# A nanobody against the Xre regulator of Moorella

Let's begin with the surface our binder covers: a patch of helices and adjoining loop, where charged side chains lie beside hydrophobic ones. It belongs to the HTH-type transcriptional regulator Xre from Moorella. None of these binders has been made or tested, and every structure and outcome is computed.

Here is the target: MVNFMRNEKMYQLRRERGLTQKKVAMAVGITQSAYAMIERGRRYPRKDTMKKLADFFGLTVDELFFDEN

And here is the starting nanobody: EVQLLESGGGLVQPGGSLRLSCAASGFHFSAYAMSWVRQAPGKGPEWVSGIRIYSGKAYYADSVKGRFTISRDNSKNTLYLQMNSLRAEDTAVYYCARVETFSELMSTDPEYRGQGTLVTVSS

Backbone model:
Amino acid sequence: MVNFMRNEKMYQLRRERGLTQKKVAMAVGITQSAYAMIERGRRYPRKDTMKKLADFFGLTVDELFFDEN
Amino acid sequence: EVQLLESGGGLVQPGGSLRLSCAASGFHFSAYAMSWVRQAPGKGPEWVSGIRIYSGKAYYADSVKGRFTISRDNSKNTLYLQMNSLRAEDTAVYYCARVETFSELMSTDPEYRGQGTLVTVSS
């Protein structure tokens, strides 16, 4: 079963920086709907998108996507 | 508006210590990595140290490892640099910077930096 839990780190960081889903999606080169699905935990991003999102939010891939602190 | 205000610079003898502070405002401090960049008279800027978001991991230039300690207090929106065993080569204006992305953690040309605080190490 796919885990439908929201990516809480990504959600909170976006909110704390005052960004829309559209702005984050544009910054990393994906559609807004793709970003929304990734943030909701309904879609795993491709490796290159995963790196861009982690970089954008100031985290490693492990910190953003694999529950490392 | 993003504001960064450095303080704590001054004149110190070689081997001495100083603690720099950077008061941040106008943004959610804990959600950004922060760094220190310094510029000696007549030289280009040099990255000194960076710290990841929240209470994250610290990174140092080889020239300062073991002597300098970066830290942050997110409850006070303040970044610190403890400088020990100071050398004449550490003389510079020290700038606090907000880091926009992780790949820019070691950038010498940050988009947001303060006005700087002068550290002079002289015998």

Numbering runs sequentially along each chain, without an antibody scheme. The nanobody has three binding loops: CDR1 meets target E16 and R17, CDR2 reaches L13, L59 and E63, and CDR3 lies along D55, G58 and T60. Each design makes one replacement in the best design so far.

## 1. E100→L

We start in CDR3, where binder E100 only grazes target R17 and F56. E100→L is evaluated for its effect on binding, and the prediction is unfavorable. The variant has no reliable placement on the target. Such faint contacts hardly explain that, though glutamate's charge may suit the nearby arginine. We keep the starting design.

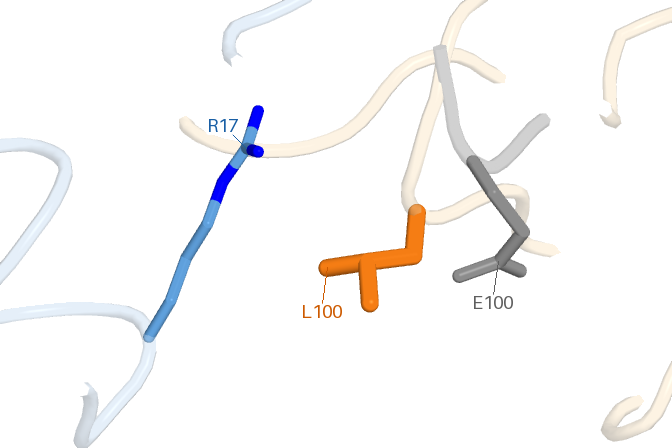
Here is E100→L beside target R17, with the old side chain gray, the new one orange and the target blue. These views use one predicted model apiece and draw its polar contacts as dashes; only those that persist from model to model count as bonds in the text.

## 2. F102→L

Binder F102, in CDR3, makes a backbone-to-backbone hydrogen bond with target D55 and rests against G58 and T60. The prediction places F102→L far above the starting design. Leucine keeps those contacts, adds another hydrogen bond from its backbone to D55, and reaches L59. The smaller side chain probably lets the two loops settle closer. We carry L102 forward.

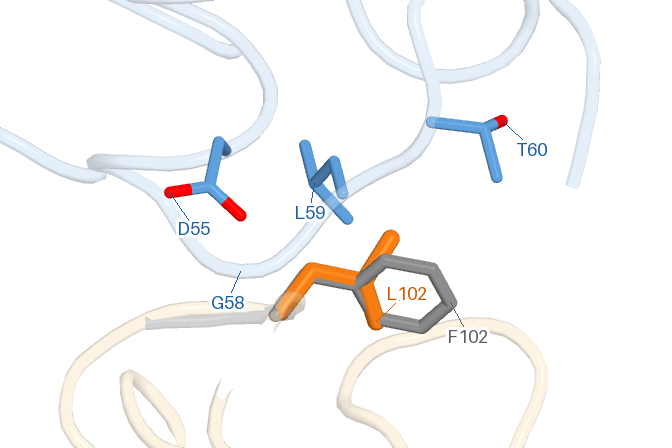
F102→L is shown with target D55, G58, L59 and T60.

## 3. R52→D

In CDR2, binder R52 forms a salt bridge with target E63. Per the model, R52→D probably impairs recognition severely. No convincing complex emerges, plausibly because an attractive pair of charges has become two acids. Arginine stays.

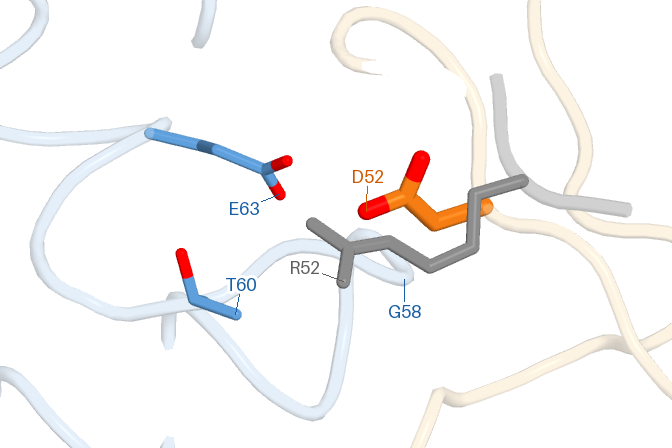
R52→D is shown with target G58, T60 and E63.

## 4. A31→E

Binder A31, in CDR1, hydrogen-bonds to target R17 through its backbone. When A31→E is evaluated, the computed verdict is strongly unfavorable. The model cannot settle on how this variant sits. You might expect glutamate to pair with the arginine, but it may lack room, or be repelled by target E16. We keep alanine.

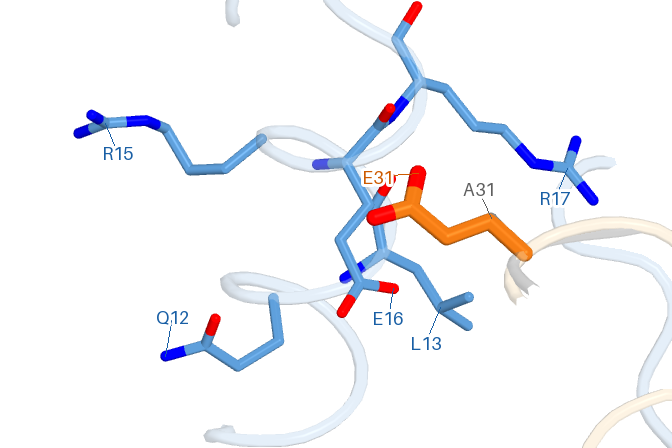
A31→E is laid onto the earlier design's pose, beside target Q12, L13, R15, E16 and R17.

## 5. E111→K

Now we reverse a charge at binder E111, a CDR3 residue with no lasting target contact. In predicted binding, E111→K ranks above the best design so far. Lysine makes no steady contact either, so the contacts don't explain the gain. Longer-range attraction to the acidic residues of the site is one possibility. We carry K111 forward alongside L102.

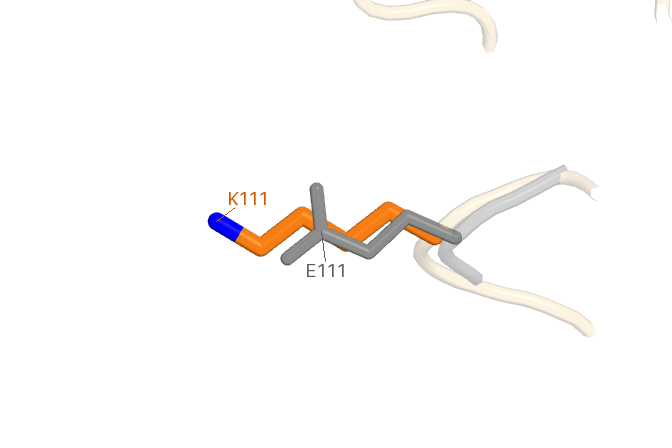
E111→K is shown with no target residue close enough to draw.

## 6. L102→I

Binder L102 holds target D55 through its backbone and lies against G58, L59 and T60. According to the model, L102→I probably harms recognition greatly. The complex becomes uncertain, although the two side chains are isomers. Isoleucine branches right beside the backbone, which may obstruct the close approach to D55. Leucine stays.

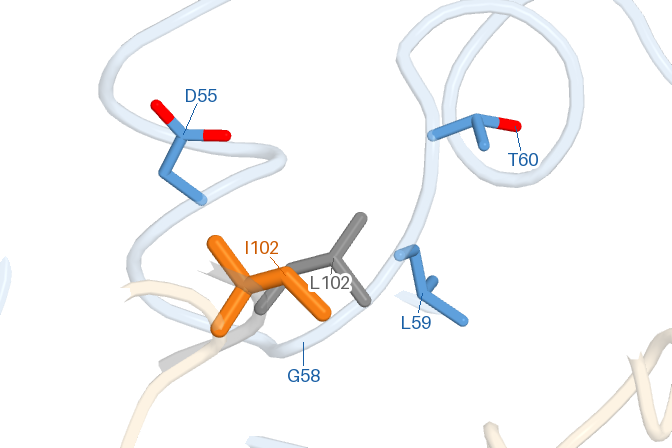
L102→I appears with target D55, G58, L59 and T60.

## 7. Y32→R

Back in CDR1, binder Y32 leans on target R17. For Y32→R, the predicted effect on binding is very unfavorable. No dependable arrangement is found. An aromatic ring can lie against arginine's flat, charged end, whereas a second arginine probably repels it. We keep tyrosine.

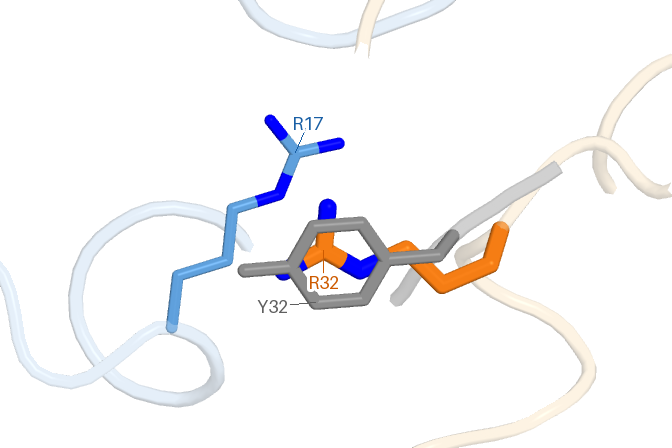
Y32→R appears beside target R17.

## 8. L102→F

We return to binder L102, with its bonds to target D55 and its packing along G58, L59 and T60. The calculation puts L102→F, now in the presence of K111, far below the best design so far. Phenylalanine retains only the backbone-to-backbone bond with D55 and the contact with G58. This agrees with design 2 and suggests that the ring fits this loop poorly. Leucine remains.

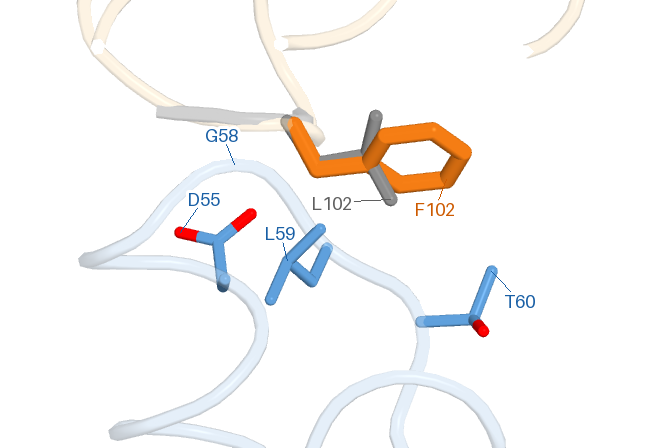
L102→F is drawn with target D55, G58, L59 and T60.

## 9. H28→T

Binder H28, in CDR1, sits against target E16. Per the model, H28→T probably leaves recognition about as it was. Threonine keeps the contact and adds a hydrogen bond to the backbone of E16. That bond may simply replace one to water, with little net benefit. We stay with histidine.

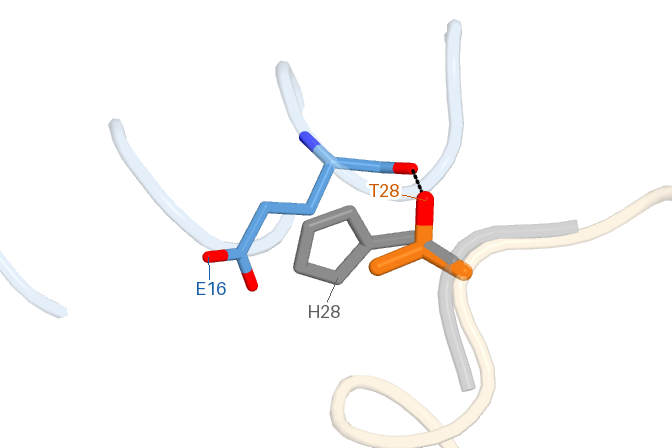
H28→T is drawn beside target E16.

## 10. Y32→W

Here the ring of binder Y32, resting on target R17, gives way to a larger one. Y32→W is evaluated, and the predicted effect is neutral. Tryptophan lies against R17 too, suggesting that an aromatic face matters more than tyrosine's hydroxyl. The replacement is not carried forward.

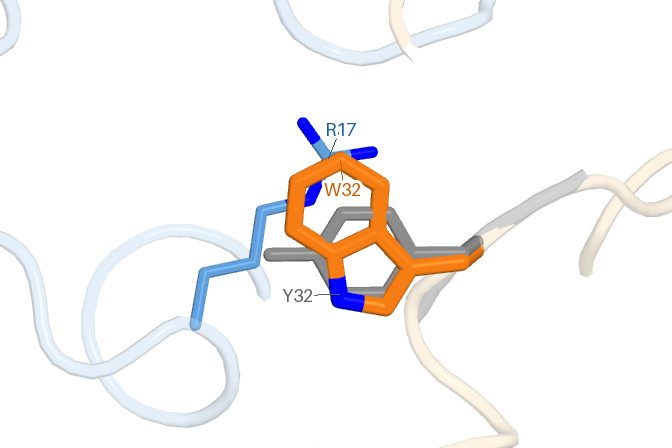
Y32→W is shown beside target R17.

## 11. S103→E

Binder S103, in CDR3, hydrogen-bonds to target D55 through both backbone and side chain. Modelling places S103→E far below the best design so far. The backbone bond survives and glutamate touches D55, but the side-chain bond is gone and two negative charges now sit together. Both changes probably contribute. Serine stays.

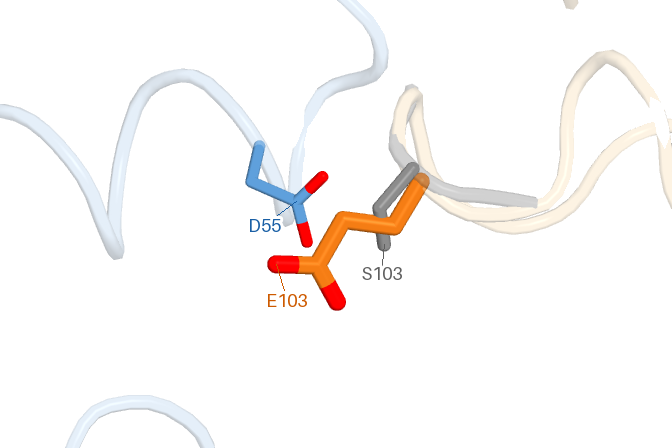
S103→E is shown beside target D55.

## 12. Y32→D

What about an acid in place of binder Y32, which contacts the positive target R17? The model says Y32→D probably weakens recognition sharply. It finds no trustworthy binding position. With both charges faring badly and tryptophan tolerated, the likely requirement is a broad ring against R17. We keep tyrosine.

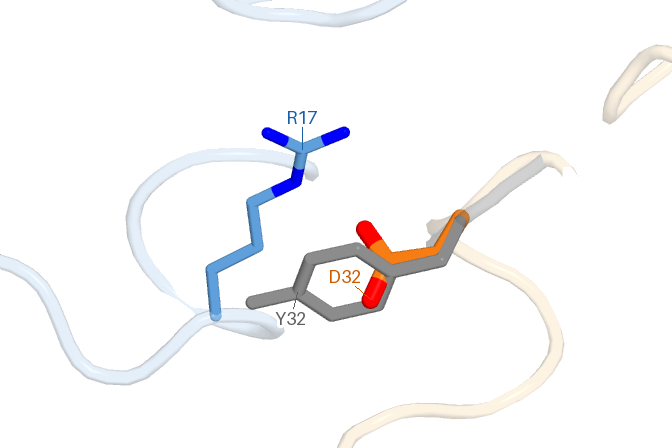
Y32→D is laid onto the earlier design's pose, beside target R17.

## 13. R52→N

Next, binder R52, the salt-bridge partner of target E63, becomes a neutral amide. The computed call on R52→N is strongly unfavorable. The nanobody can no longer be placed with confidence. Asparagine brings no negative charge, so losing arginine's charge and reach seems damaging even without repulsion. Arginine remains.

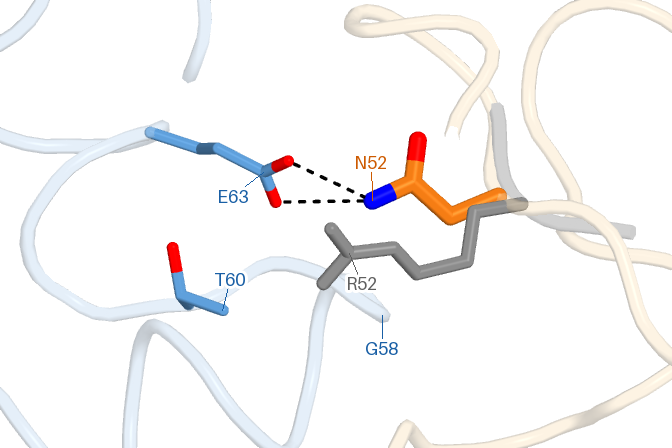
R52→N appears with target G58, T60 and E63.

## 14. H28→F

Binder H28 touches target E16 with a polar ring, and here we try a nonpolar one. The prediction puts H28→F roughly level with the best design so far. Phenylalanine rests on E16 as histidine and threonine do, so this contact appears undemanding. We retain histidine.

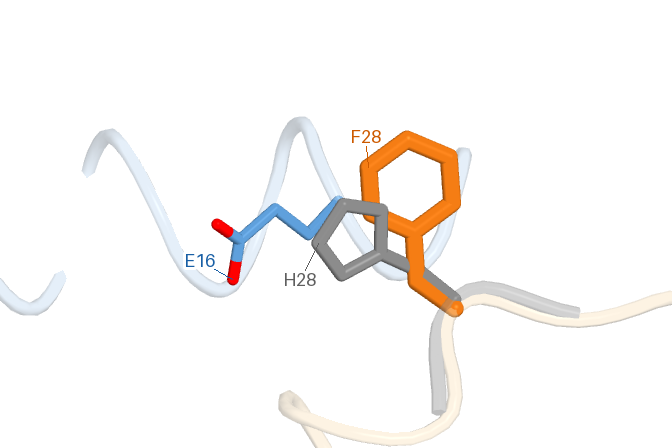
H28→F appears beside target E16.

## 15. E100→Q

In the best design so far, binder E100 is modelled with a hydrogen bond from its backbone to target R17. Per the model, E100→Q probably impairs recognition. Glutamine keeps that bond, so the contacts leave the loss unexplained. Both glutamine and leucine remove a negative charge, which may matter for electrostatics or for the shape of CDR3. Glutamate stays.

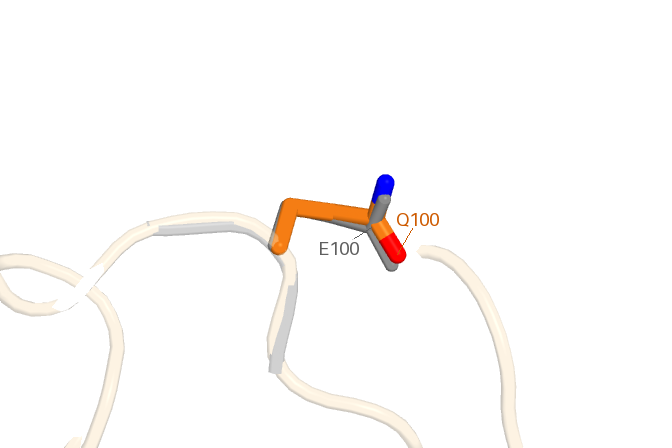
E100→Q is shown with no target residue near enough to draw.

## 16. R52→H

Binder R52, paired with target E63, now becomes histidine. R52→H is assessed for binding, and the prediction is heavily unfavorable. Histidine does hydrogen-bond to E63, but the salt bridge is lost. It is shorter and mostly uncharged, so, like aspartate and asparagine, it points to a need for a long, positive side chain. We keep arginine.

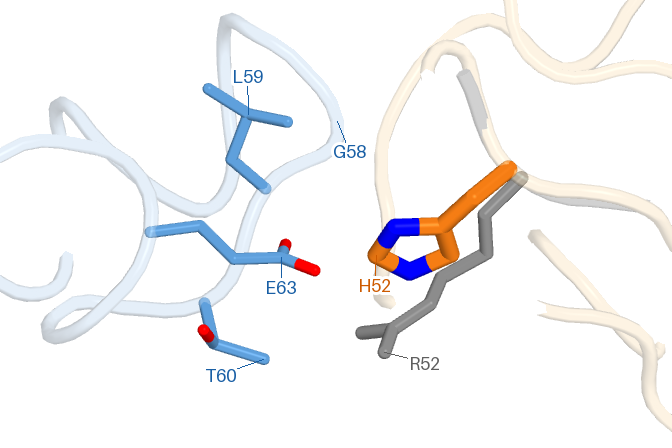
R52→H is drawn with target G58, L59, T60 and E63.

## 17. I53→Y

Next door in CDR2, binder I53 nestles against target L13 and L59. In computed binding, I53→Y stands above the best design so far. Tyrosine keeps both contacts, adds G58, and hydrogen-bonds to the backbone of target F57.

Its neighbours adjust too. Binder R52 gains a hydrogen bond to the backbone of target G58, while binder Y54 leaves target L13, bonds to K9 and touches E63. The ring probably covers the hydrophobic patch while its hydroxyl finds a polar partner, though those neighbouring contacts may share in the gain. We carry Y53 forward.

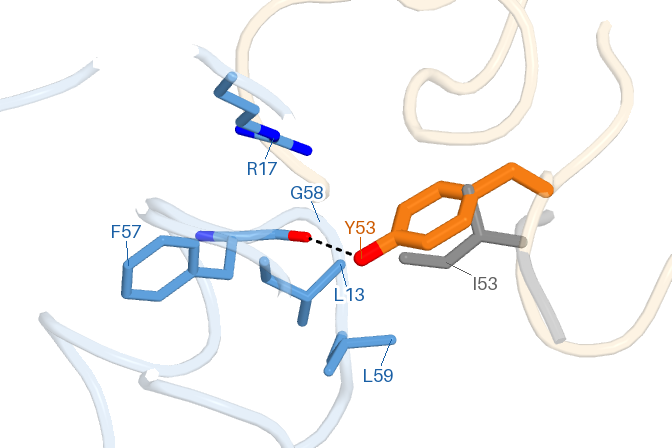
I53→Y is drawn with target L13, R17, F57, G58 and L59.

## 18. T101→H

Binder T101, in CDR3, lies against target D55. The model indicates that T101→H probably impairs recognition greatly. Histidine still touches D55 and also reaches F56, so lost contacts are not the explanation. Its bulk may strain the adjacent stretch of CDR3 that bonds to D55. Threonine stays.

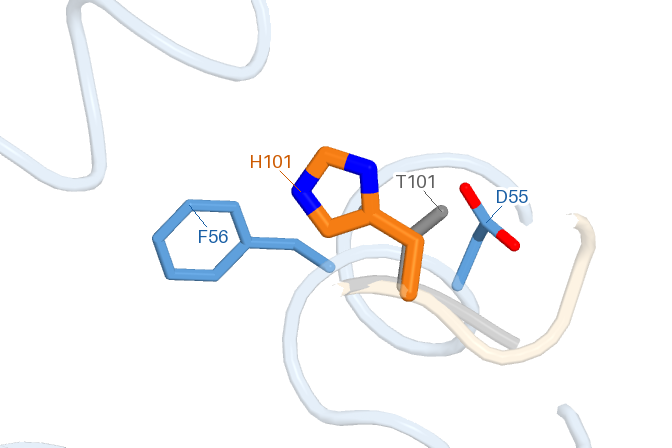
T101→H is drawn with target D55 and F56.

## What this target wants from a binder

The best design overall combines I53→Y, F102→L and E111→K. Its predicted binding is far better than the start's, and its interface is modelled with confidence.

Here is its sequence: EVQLLESGGGLVQPGGSLRLSCAASGFHFSAYAMSWVRQAPGKGPEWVSGIRYYSGKAYYADSVKGRFTISRDNSKNTLYLQMNSLRAEDTAVYYCARVETLSELMSTDPKYRGQGTLVTVSS

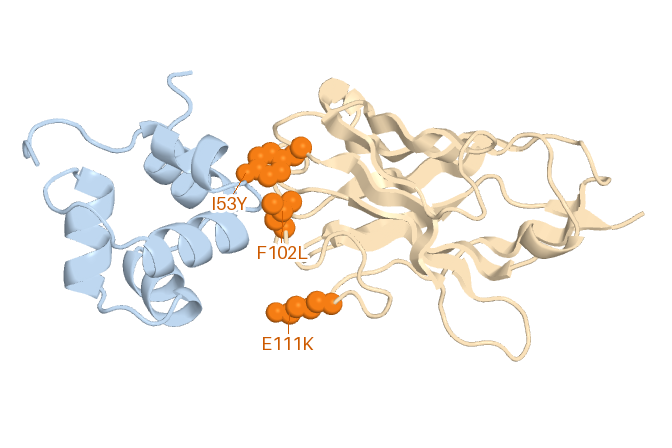
The whole final complex shows the target in pale blue and the binder in pale orange, with side chains that differ from the start as orange spheres.

So what do the predictions favor? In CDR3, they favor a close fit to target D55 and the loop from G58 to T60: threonine at binder position 101, leucine at 102, and serine's small hydrogen-bonding side chain at 103. They also prefer glutamate at 100 and lysine at 111, for reasons the contacts don't reveal.

In CDR2, they favor arginine at 52 to pair with target E63, and tyrosine at 53 to cover target L13 and L59 while bonding to the backbone. Binder Y54, never varied, ends up bonding to target K9 and D67. In CDR1, they favor the small alanine at 31 and an aromatic ring at 32 against target R17, while binder position 28 accepts histidine, threonine or phenylalanine.

And they advise against acids at binder positions 31 and 103, either charge at 32, removing the charge at 52 or 100, histidine at 101, and isoleucine or phenylalanine at 102.